The target, a response regulatory domain-containing protein from Sphingobacterium: MKKTIVVCDDDKEILNAFSLVLENHYTIVISVANSLVLTEVLDTMNADILFLDIHMHARNGDMILRDLKSSAKYDKLPVIMMSGHIDGRRISLECGAEGFLAKPFELTDLENYIRRFVYESES

The starting binder, a nanobody (VHH): QVQLQESGGGLVQPGGSLRLSCAASGFTLSSSYMYWVRQAPEKGLEWVSTISRDGGNTYYKDSVKGRFTVSRDNAKNTLYLQMNSLKPEDAAQYYCAKVDLIYEGSRVIGPDDDYRGQGTQVTVSS

Folding the sequences together gives this model.
Amino acid sequence: MKKTIVVCDDDKEILNAFSLVLENHYTIVISVANSLVLTEVLDTMNADILFLDIHMHARNGDMILRDLKSSAKYDKLPVIMMSGHIDGRRISLECGAEGFLAKPFELTDLENYIRRFVYESES
Amino acid sequence: QVQLQESGGGLVQPGGSLRLSCAASGFTLSSSYMYWVRQAPEKGLEWVSTISRDGGNTYYKDSVKGRFTVSRDNAKNTLYLQMNSLKPEDAAQYYCAKVDLIYEGSRVIGPDDDYRGQGTQVTVSS
């Protein structure tokens, strides 16, 4: 019944915003600051959606997304990419992301992706 | 207590091959995801490869995909990196790594400490 949202971004301000806005009785937010361990984290839990920053120190998000989409275990996991870079939307589309959040983002855009991919797809 | 020891580095010509080994002690290798990372002089640490607990899933940085193969022998508590078709840009100190995940409530706080050995040097002459 509880939905699991994973956010991977090496910016702690972004991680704090996701937890503050989204964590509630029906939703768990798993915040991953170090993208090196993201695949290990995903293996230990059932994520309903992943929010993934493109530019990170350990592994860049576009490379991670390509690996996830080529994996039978994760190719159906909705992934929304995040970036403050002007080319972020184009990169996200080329890598097969289900959506894109330009930084800075509106909370309503974040909530709309969760409704669309976590709640509406289940019903 | 956790100890990792890399070996198998050396000097090779472009196009050559090396097989790196990582001997693990102080923990059960089969219970951990393992990572290969590398560091060239005056550069940051760069991820190379990841292998799941049983070896069933492997992941590679794009620039090494098809050339490098990570594997594990859990009975010998040893991790391997087979490196083929080596290029000058592959020259680096190579480390195997184990990361302890720290959870604070529902938050995975990124690893405060990862366990790496002293590394093994790979040099590719041009």
């Amino acid at each position: 019944m509880k939905k699991t949202i994973v956010v991977c971004d090496d910016d702690k301000e972004i991680l704090n915003a996701f937890s503050l806005v989204l964590e509630n009785h029906y939703t768990i937010v798993i915040s991953v600051a170090n993208s090196l361990v993201l695949t290990e984290v995903l293996d230990t839990m059932n994520a309903d959606i992943l929010f993934l920053d493109i530019h990170m120190h350990a592994r860049n998000g576009d490379m991670i997304l390509r690996d996830l989409k080529s994996s039978a275990k994760y190719d159906k996991l909705p992934v929304i990419m995040m970036s403050g870079h002007i080319d972020g939307r184009r990169i996200s589309l080329e890598c097969g992301a289900e959506g894109f959040l330009a930084k800075p983002f509106e909370l309503t855009d974040l909530e709309n992706y969760i409704r669309r991919f976590v709640y509406e797809s289940e019903s | 207590q956790v100890q990792l020891q890399e070996s198998g580095g050396g000097l090779v010509q472009p196009g050559g091959s090396l097989r790196l080994s990582c001997a693990a002690s102080g923990f059960t290798l089969s219970s951990s995801y393992m990572y290969w990372v590398r560091q060239a002089p005056e550069k940051g640490l760069e991820w190379v490869s990841t292998i799941s607990r049983d070896g069933g899933n492997t992941y590679y940085k794009d620039s090494v995909k098809g050339r490098f193969t990570v594997s594990r022998d859990n009975a010998k508590n040893t991790l391997y990196l087979q490196m083929n078709s080596l290029k000058p840009e592959d020259a680096a100190q190579y480390y195997c790594a184990k990361v302890d995940l720290i959870y604070e409530g529902s938050r995975v706080i990124g690893p405060d400490d990862d366990y790496r050995g002293q590394g093994t040097q790979v040099t590719v002459s041009s």

The site combined an acidic helix face (target E40 and D43), nearby hydrophobic residues (target L36, V37 and V41) and a strand carrying target S31. Numbering is sequential along each chain and follows no antibody scheme. All structures and binding outcomes here were predicted by computer, and none was measured.

In the starting binder, Y33 and Y35 of CDR1 and R53 of CDR2 met the acidic face, while CDR3 reached from the helix to the strand. Binder Y59 and the framework residues W47, D62 and K65 extended the interface toward target R59, M63 and D67. Each mutant was built on and compared with the incumbent, the best design up to that point. All substitutions were in the binder.

Y33->S/S106->G was strongly disfavored by the calculation. Y33 had rested against target E40 and D43 and hydrogen-bonded to D43, whereas S106 in CDR3 had only grazed target E23 and I28 through S31. The mutant could not be placed reliably on the target. Loss of the tyrosine's reach was a plausible cause, although the two substitutions were not separated.

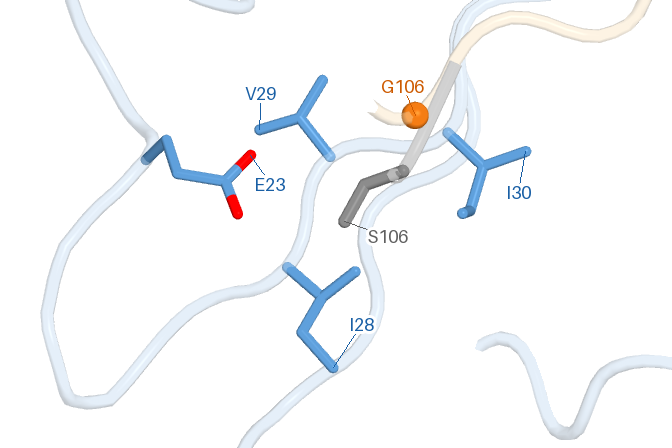
S106->G beside target E23, I28, V29 and I30, with the old side chain in gray, the new in orange and the target's residues in blue. Only one of the repeated predictions is pictured each time, with dashes for its possible hydrogen bonds; a bond that most other predictions lack is treated as absent in the text.

Y33->T/V108->G was a far poorer predicted binder, with no dependable bound structure. V108 in CDR3 had made a backbone hydrogen bond with target S31 and leaned on target V41. Glycine keeps the backbone groups but offers no side chain to bury, and threonine is much shorter than tyrosine, so either change could have hurt.

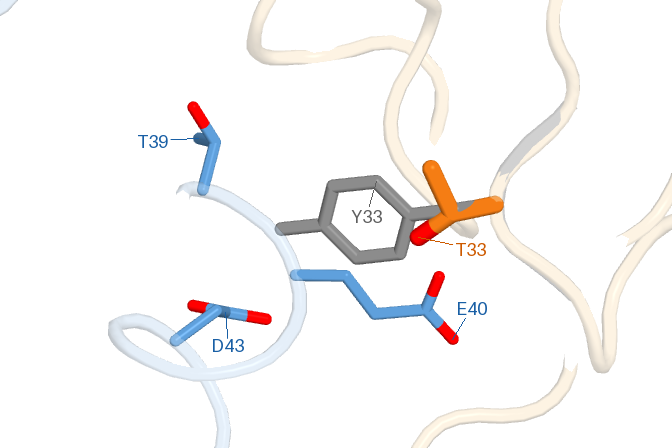
Y33->T, overlaid on the incumbent's pose, with target T39, E40 and D43.

Y35->L/R53->H was predicted to be very harmful. Y35 had touched target L36 and hydrogen-bonded to target E40, and R53 had formed a salt bridge with target D43. No trustworthy complex emerged, but leucine lacks a hydroxyl and histidine is mostly uncharged, so both acids probably lost a partner.

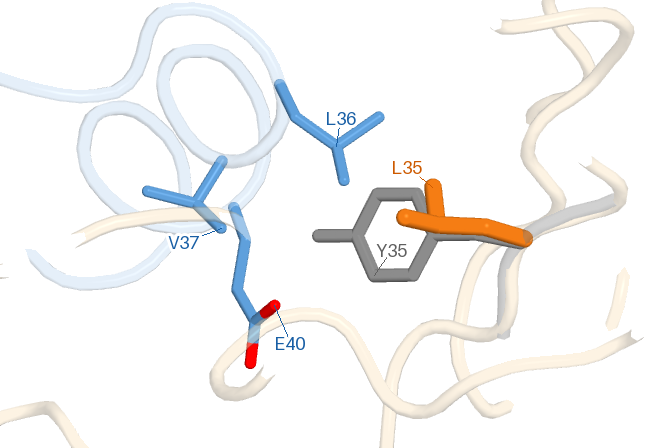
Y35->L, superimposed on the incumbent's pose, near target L36, V37 and E40.

The calculation heavily disfavored L101->G/R107->N, both in CDR3. L101 had lain against target V37 and E40, while R107 had hydrogen-bonded to target N16 and contacted target S31. The mutant's position was uncertain. Glycine may have stripped hydrophobic cover from the helix and loosened the loop, but the asparagine's share could not be judged here.

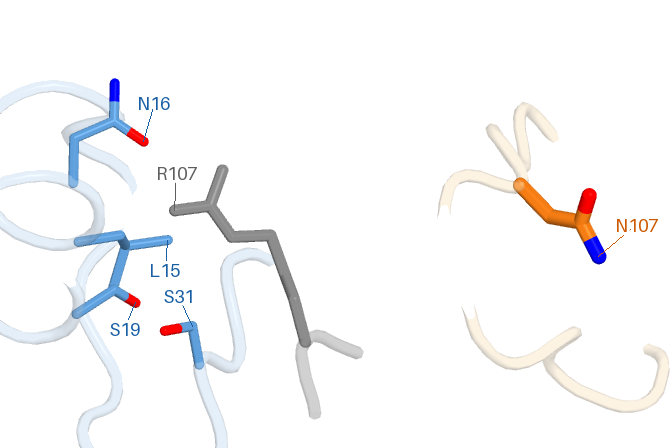
R107->N, placed on the incumbent's pose, with target L15, N16, S19 and S31.

Y33->F/G110->S made a much poorer predicted binder and gave no convincing placement. G110 in CDR3 had held no lasting contact with the target. Phenylalanine retains the ring of Y33 but lacks its hydroxyl, which suggested that the bond to target D43 mattered. Serine at 110 might also have disturbed the loop's shape.

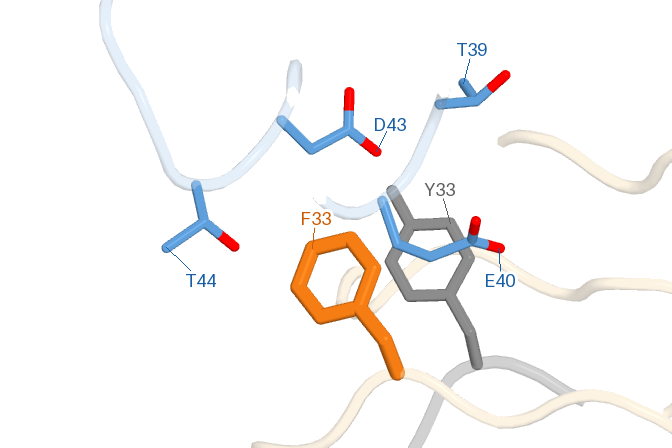
Y33->F among target T39, E40, D43 and T44.

Y35->T/R107->Q was sharply disfavored. The original side chains had hydrogen-bonded to target E40 and N16, respectively. Both replacements are polar but shorter and may have failed to span those gaps, though there was no reliable structure in which to check.

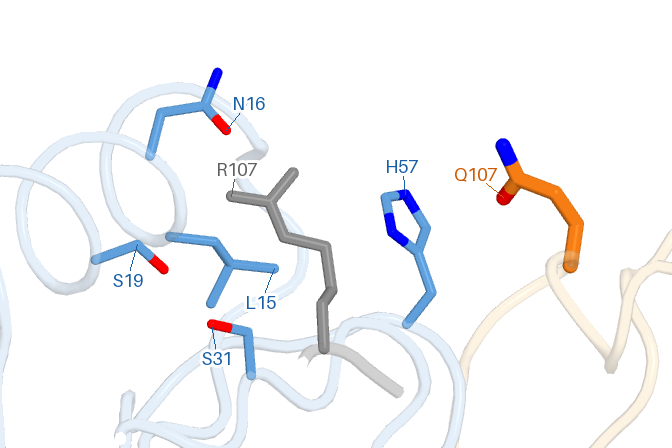
R107->Q, overlaid on the incumbent's pose, near target N16, S19, S31 and H57.

Y103->I/S106->G was predicted to be helpful, and it became the incumbent. In CDR3, Y103 had only brushed target T44, whereas I103 settled against target M45, a good hydrophobic match. G106 gained a backbone hydrogen bond with target S31, perhaps because glycine let the loop approach the strand more closely, while binder R107 lost its contact with that serine. Neither substitution could be credited alone, but glycine's acceptance here pointed to Y33->S as the likelier problem in the first mutant.

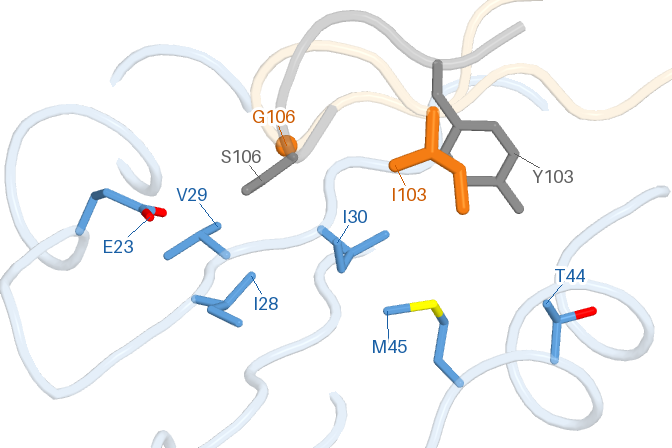
Y103->I/S106->G with target E23, I28, V29, I30, T44 and M45.

R107->N/D113->F was a far better predicted binder, and both substitutions were carried forward alongside I103 and G106. D113 in CDR3 had made no stable contact, but F113 lay against target L36. N107 gave up the arginine's hydrogen bond to target N16 and only skimmed target S31. Covering a leucine with an aromatic ring seemed the likelier source of the gain, although it was not tested alone.

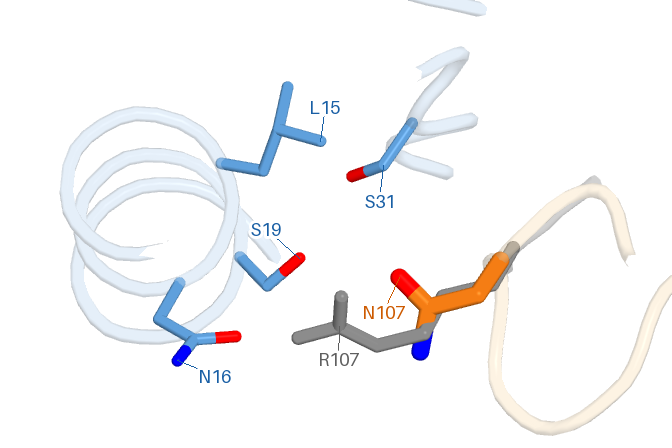
R107->N beside target L15, N16, S19 and S31.

R53->Y/L101->R was strongly disfavored against this new incumbent. Y53 still touched target D43 and kept a hydrogen bond that R53 now made to target T44, but the salt bridge was gone. L101 had nestled among target V37, E40, V41 and T44, where R101 found no persistent contact. Binder I102 picked up target V37 and E40, and I103 picked up target T44, apparently without making up for the lost charge pairing and leucine.

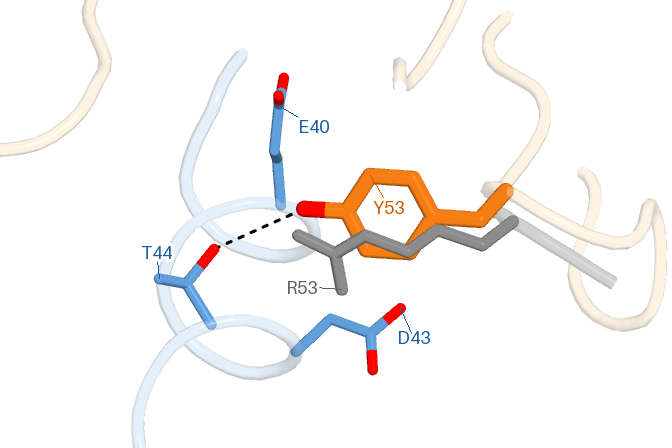
R53->Y facing target E40, D43 and T44.

Y33->S/G110->D was predicted to do great harm. S33 hydrogen-bonded to target E40 in place of the tyrosine's broad contact with target T39, E40 and D43, and D110 touched and hydrogen-bonded to target N34. Meanwhile, binder Y35 lost its bond to target E40, and binder R53 its salt bridge to target D43. The new polar contacts seemed a poor trade for the network around the helix.

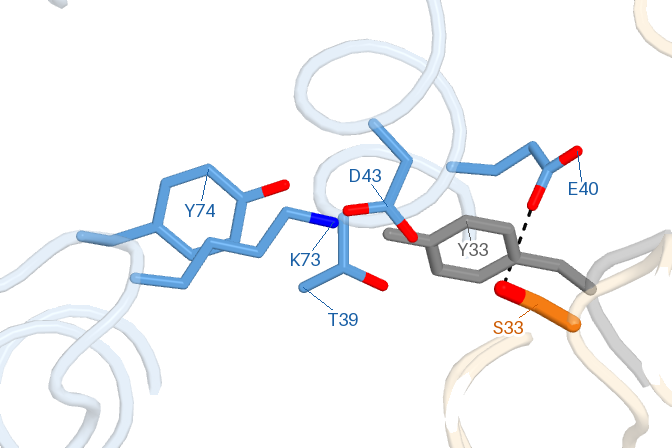
Y33->S with target T39, E40, D43, K73 and Y74.

Y33->L/G106->D gave a much poorer predicted binder that could not be positioned with confidence. Leucine supplies bulk but cannot reproduce the tyrosine's hydrogen bond to target D43. Aspartate may also have crowded the strand where G106 had paired with the backbone of target S31.

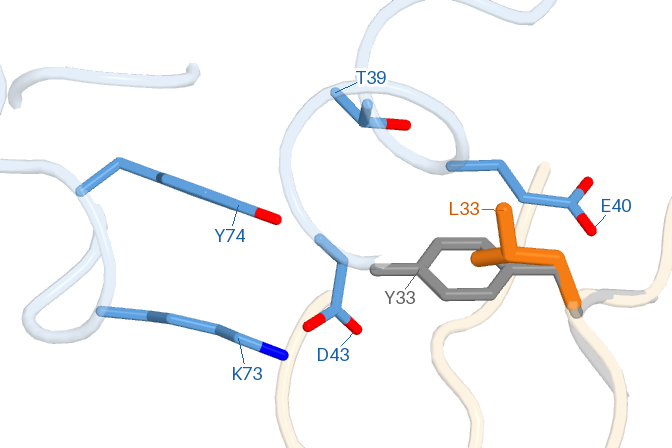
Y33->L, superimposed on the incumbent's pose, near target T39, E40 and D43.

The calculation strongly disfavored Y33->K/Y35->K. The tyrosines had hydrogen-bonded to target D43 and E40, and lysines might seem natural partners for those acids. Yet no credible complex formed, suggesting that positive charge could not replace rigid rings holding their hydroxyls in place.

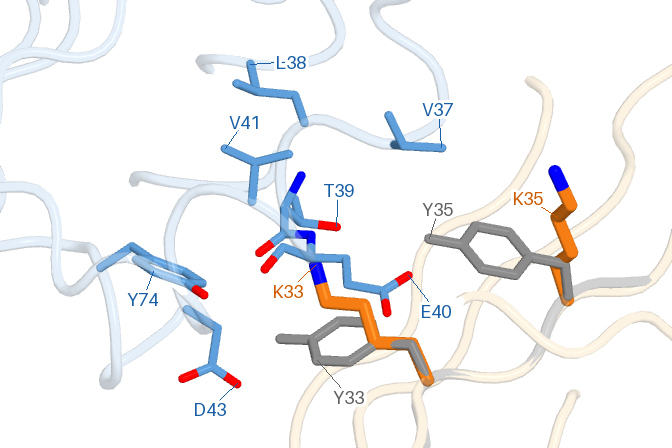
Y33->K/Y35->K, placed on the incumbent's pose, along target V37, T39, E40, V41 and D43.

Y33->N/L101->T was predicted to be severely harmful. Y33 and L101 had both pressed on target E40 and together covered the surface from target V37 to T44. The smaller polar replacements probably left much of it exposed, although the bound arrangement was unresolved.

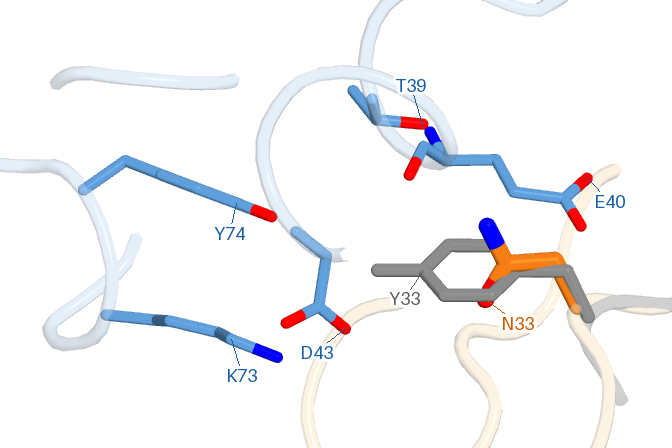
Y33->N, overlaid on the incumbent's pose, with target T39, E40 and D43.

L101->N/G110->H was a poorer predicted binder. N101 did not maintain the leucine's contacts with target V37, E40, V41 and T44, and H110 found no regular partner where glycine had lightly touched target N34. A polar amide is an unlikely match for the target's valines, so position 101 offered the readier explanation.

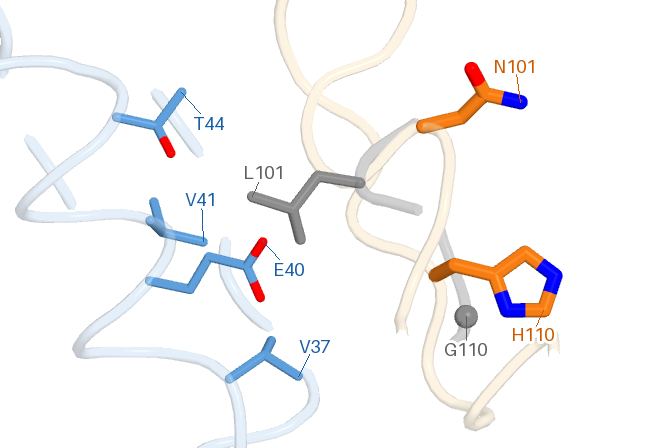
L101->N/G110->H with target V37, E40, V41 and T44.

Y35->F/Y59->K was disfavored by a wide margin, leaving no dependable model of the complex. Phenylalanine removed the hydroxyl that had bonded to target E40, and lysine removed a CDR2 ring that had rested on target T39 and D67. Either loss could have been responsible, and any attraction between the lysine and target D67 was evidently insufficient.

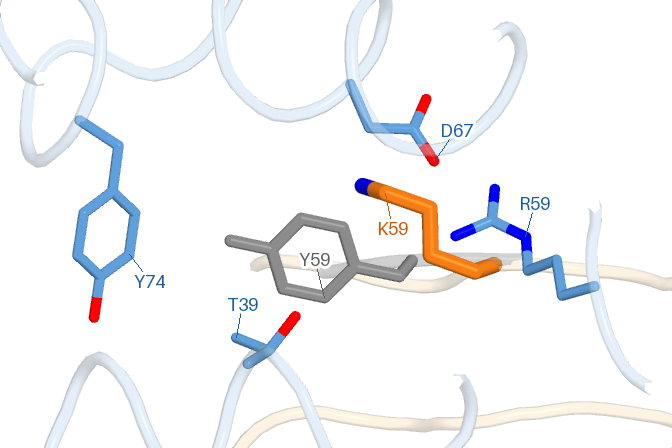
Y59->K among target T39, R59, D67 and Y74.

Y35->N/V108->S was predicted to be highly harmful, and its binding geometry remained uncertain. Asparagine was probably too short to reach target E40 as Y35 had. Serine could in principle keep the backbone bond to target S31, but it would offer target V41 little of the valine's hydrophobic surface.

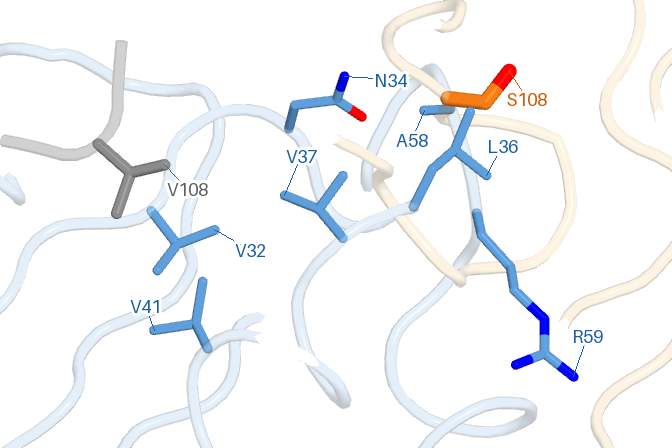
V108->S, superimposed on the incumbent's pose, near target V32, N34, V37 and V41.

T50->I/V99->K was disfavored by the calculation. In CDR2, T50 had scarcely reached target L36 and T39, whereas I50 engaged target L36 and R59. Binder Y35 gained contact with target L36, binder Y59 with target R59, and binder W47 bonded to the backbone of target A58. In CDR3, however, K99 only grazed target V37 and E40, where valine had sat firmly on V37. Binder P111 also lost target V37, and V108 lost target V41. The damage along CDR3 appeared to outweigh the gains elsewhere.

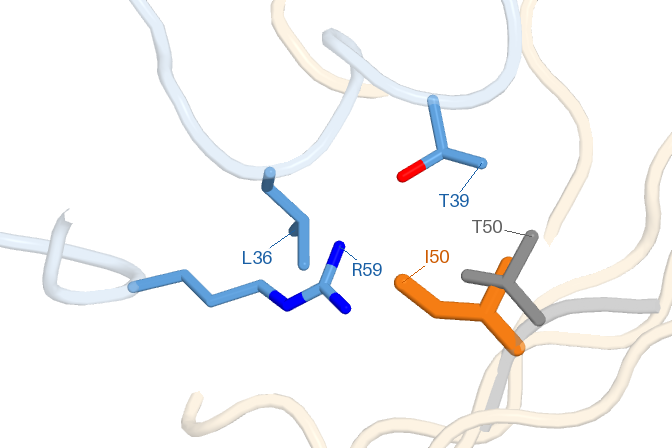
T50->I beside target L36, T39 and R59.

The best design overall therefore carried Y103->I/S106->G/R107->N/D113->F. It was a far better predicted binder than the start, although its interface was modelled with only moderate confidence.

Its sequence: QVQLQESGGGLVQPGGSLRLSCAASGFTLSSSYMYWVRQAPEKGLEWVSTISRDGGNTYYKDSVKGRFTVSRDNAKNTLYLQMNSLKPEDAAQYYCAKVDLIIEGGNVIGPDFDYRGQGTQVTVSS

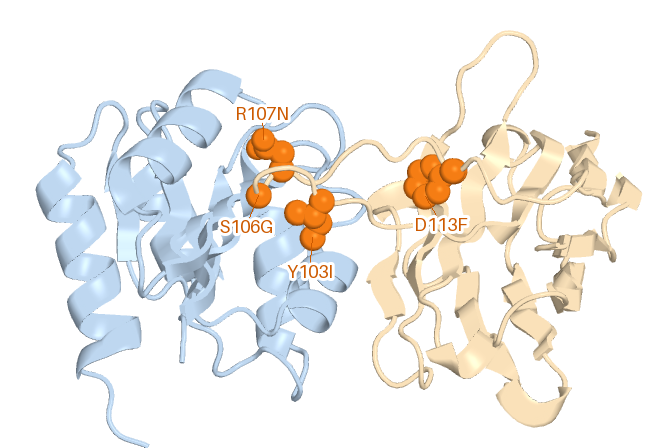
The final complex, with the target in pale blue, the binder in pale orange and the side chains changed from the start as orange spheres.

At the acidic helix, the predictions favored binder tyrosines at 33 and 35, hydrogen-bonded to target D43 and E40, and an arginine at 53 paired with target D43. Every mutant that replaced one of these fared far worse, even with phenylalanine in place of a tyrosine. Because all substitutions came in pairs, individual preferences remained inferences. Binder Y59 lay on target T39 and D67, while the contacts of binder W47, N57, D62 and K65 were never tested by substitution.

In CDR3, the predictions favored hydrophobic side chains: V99 and P111 on target V37, L101 across target V37 to T44, I103 on target M45, V108 on target V41 and an aromatic F113 on target L36. They also favored glycine at 106, which joined V108 in backbone pairing with target S31, and they did not require arginine at 107. The changes they argued against were shortening the CDR1 tyrosines or removing their hydroxyls, adding positive charge merely because the site is acidic, and putting glycine or a polar or charged side chain at binder positions 99, 101 or 108.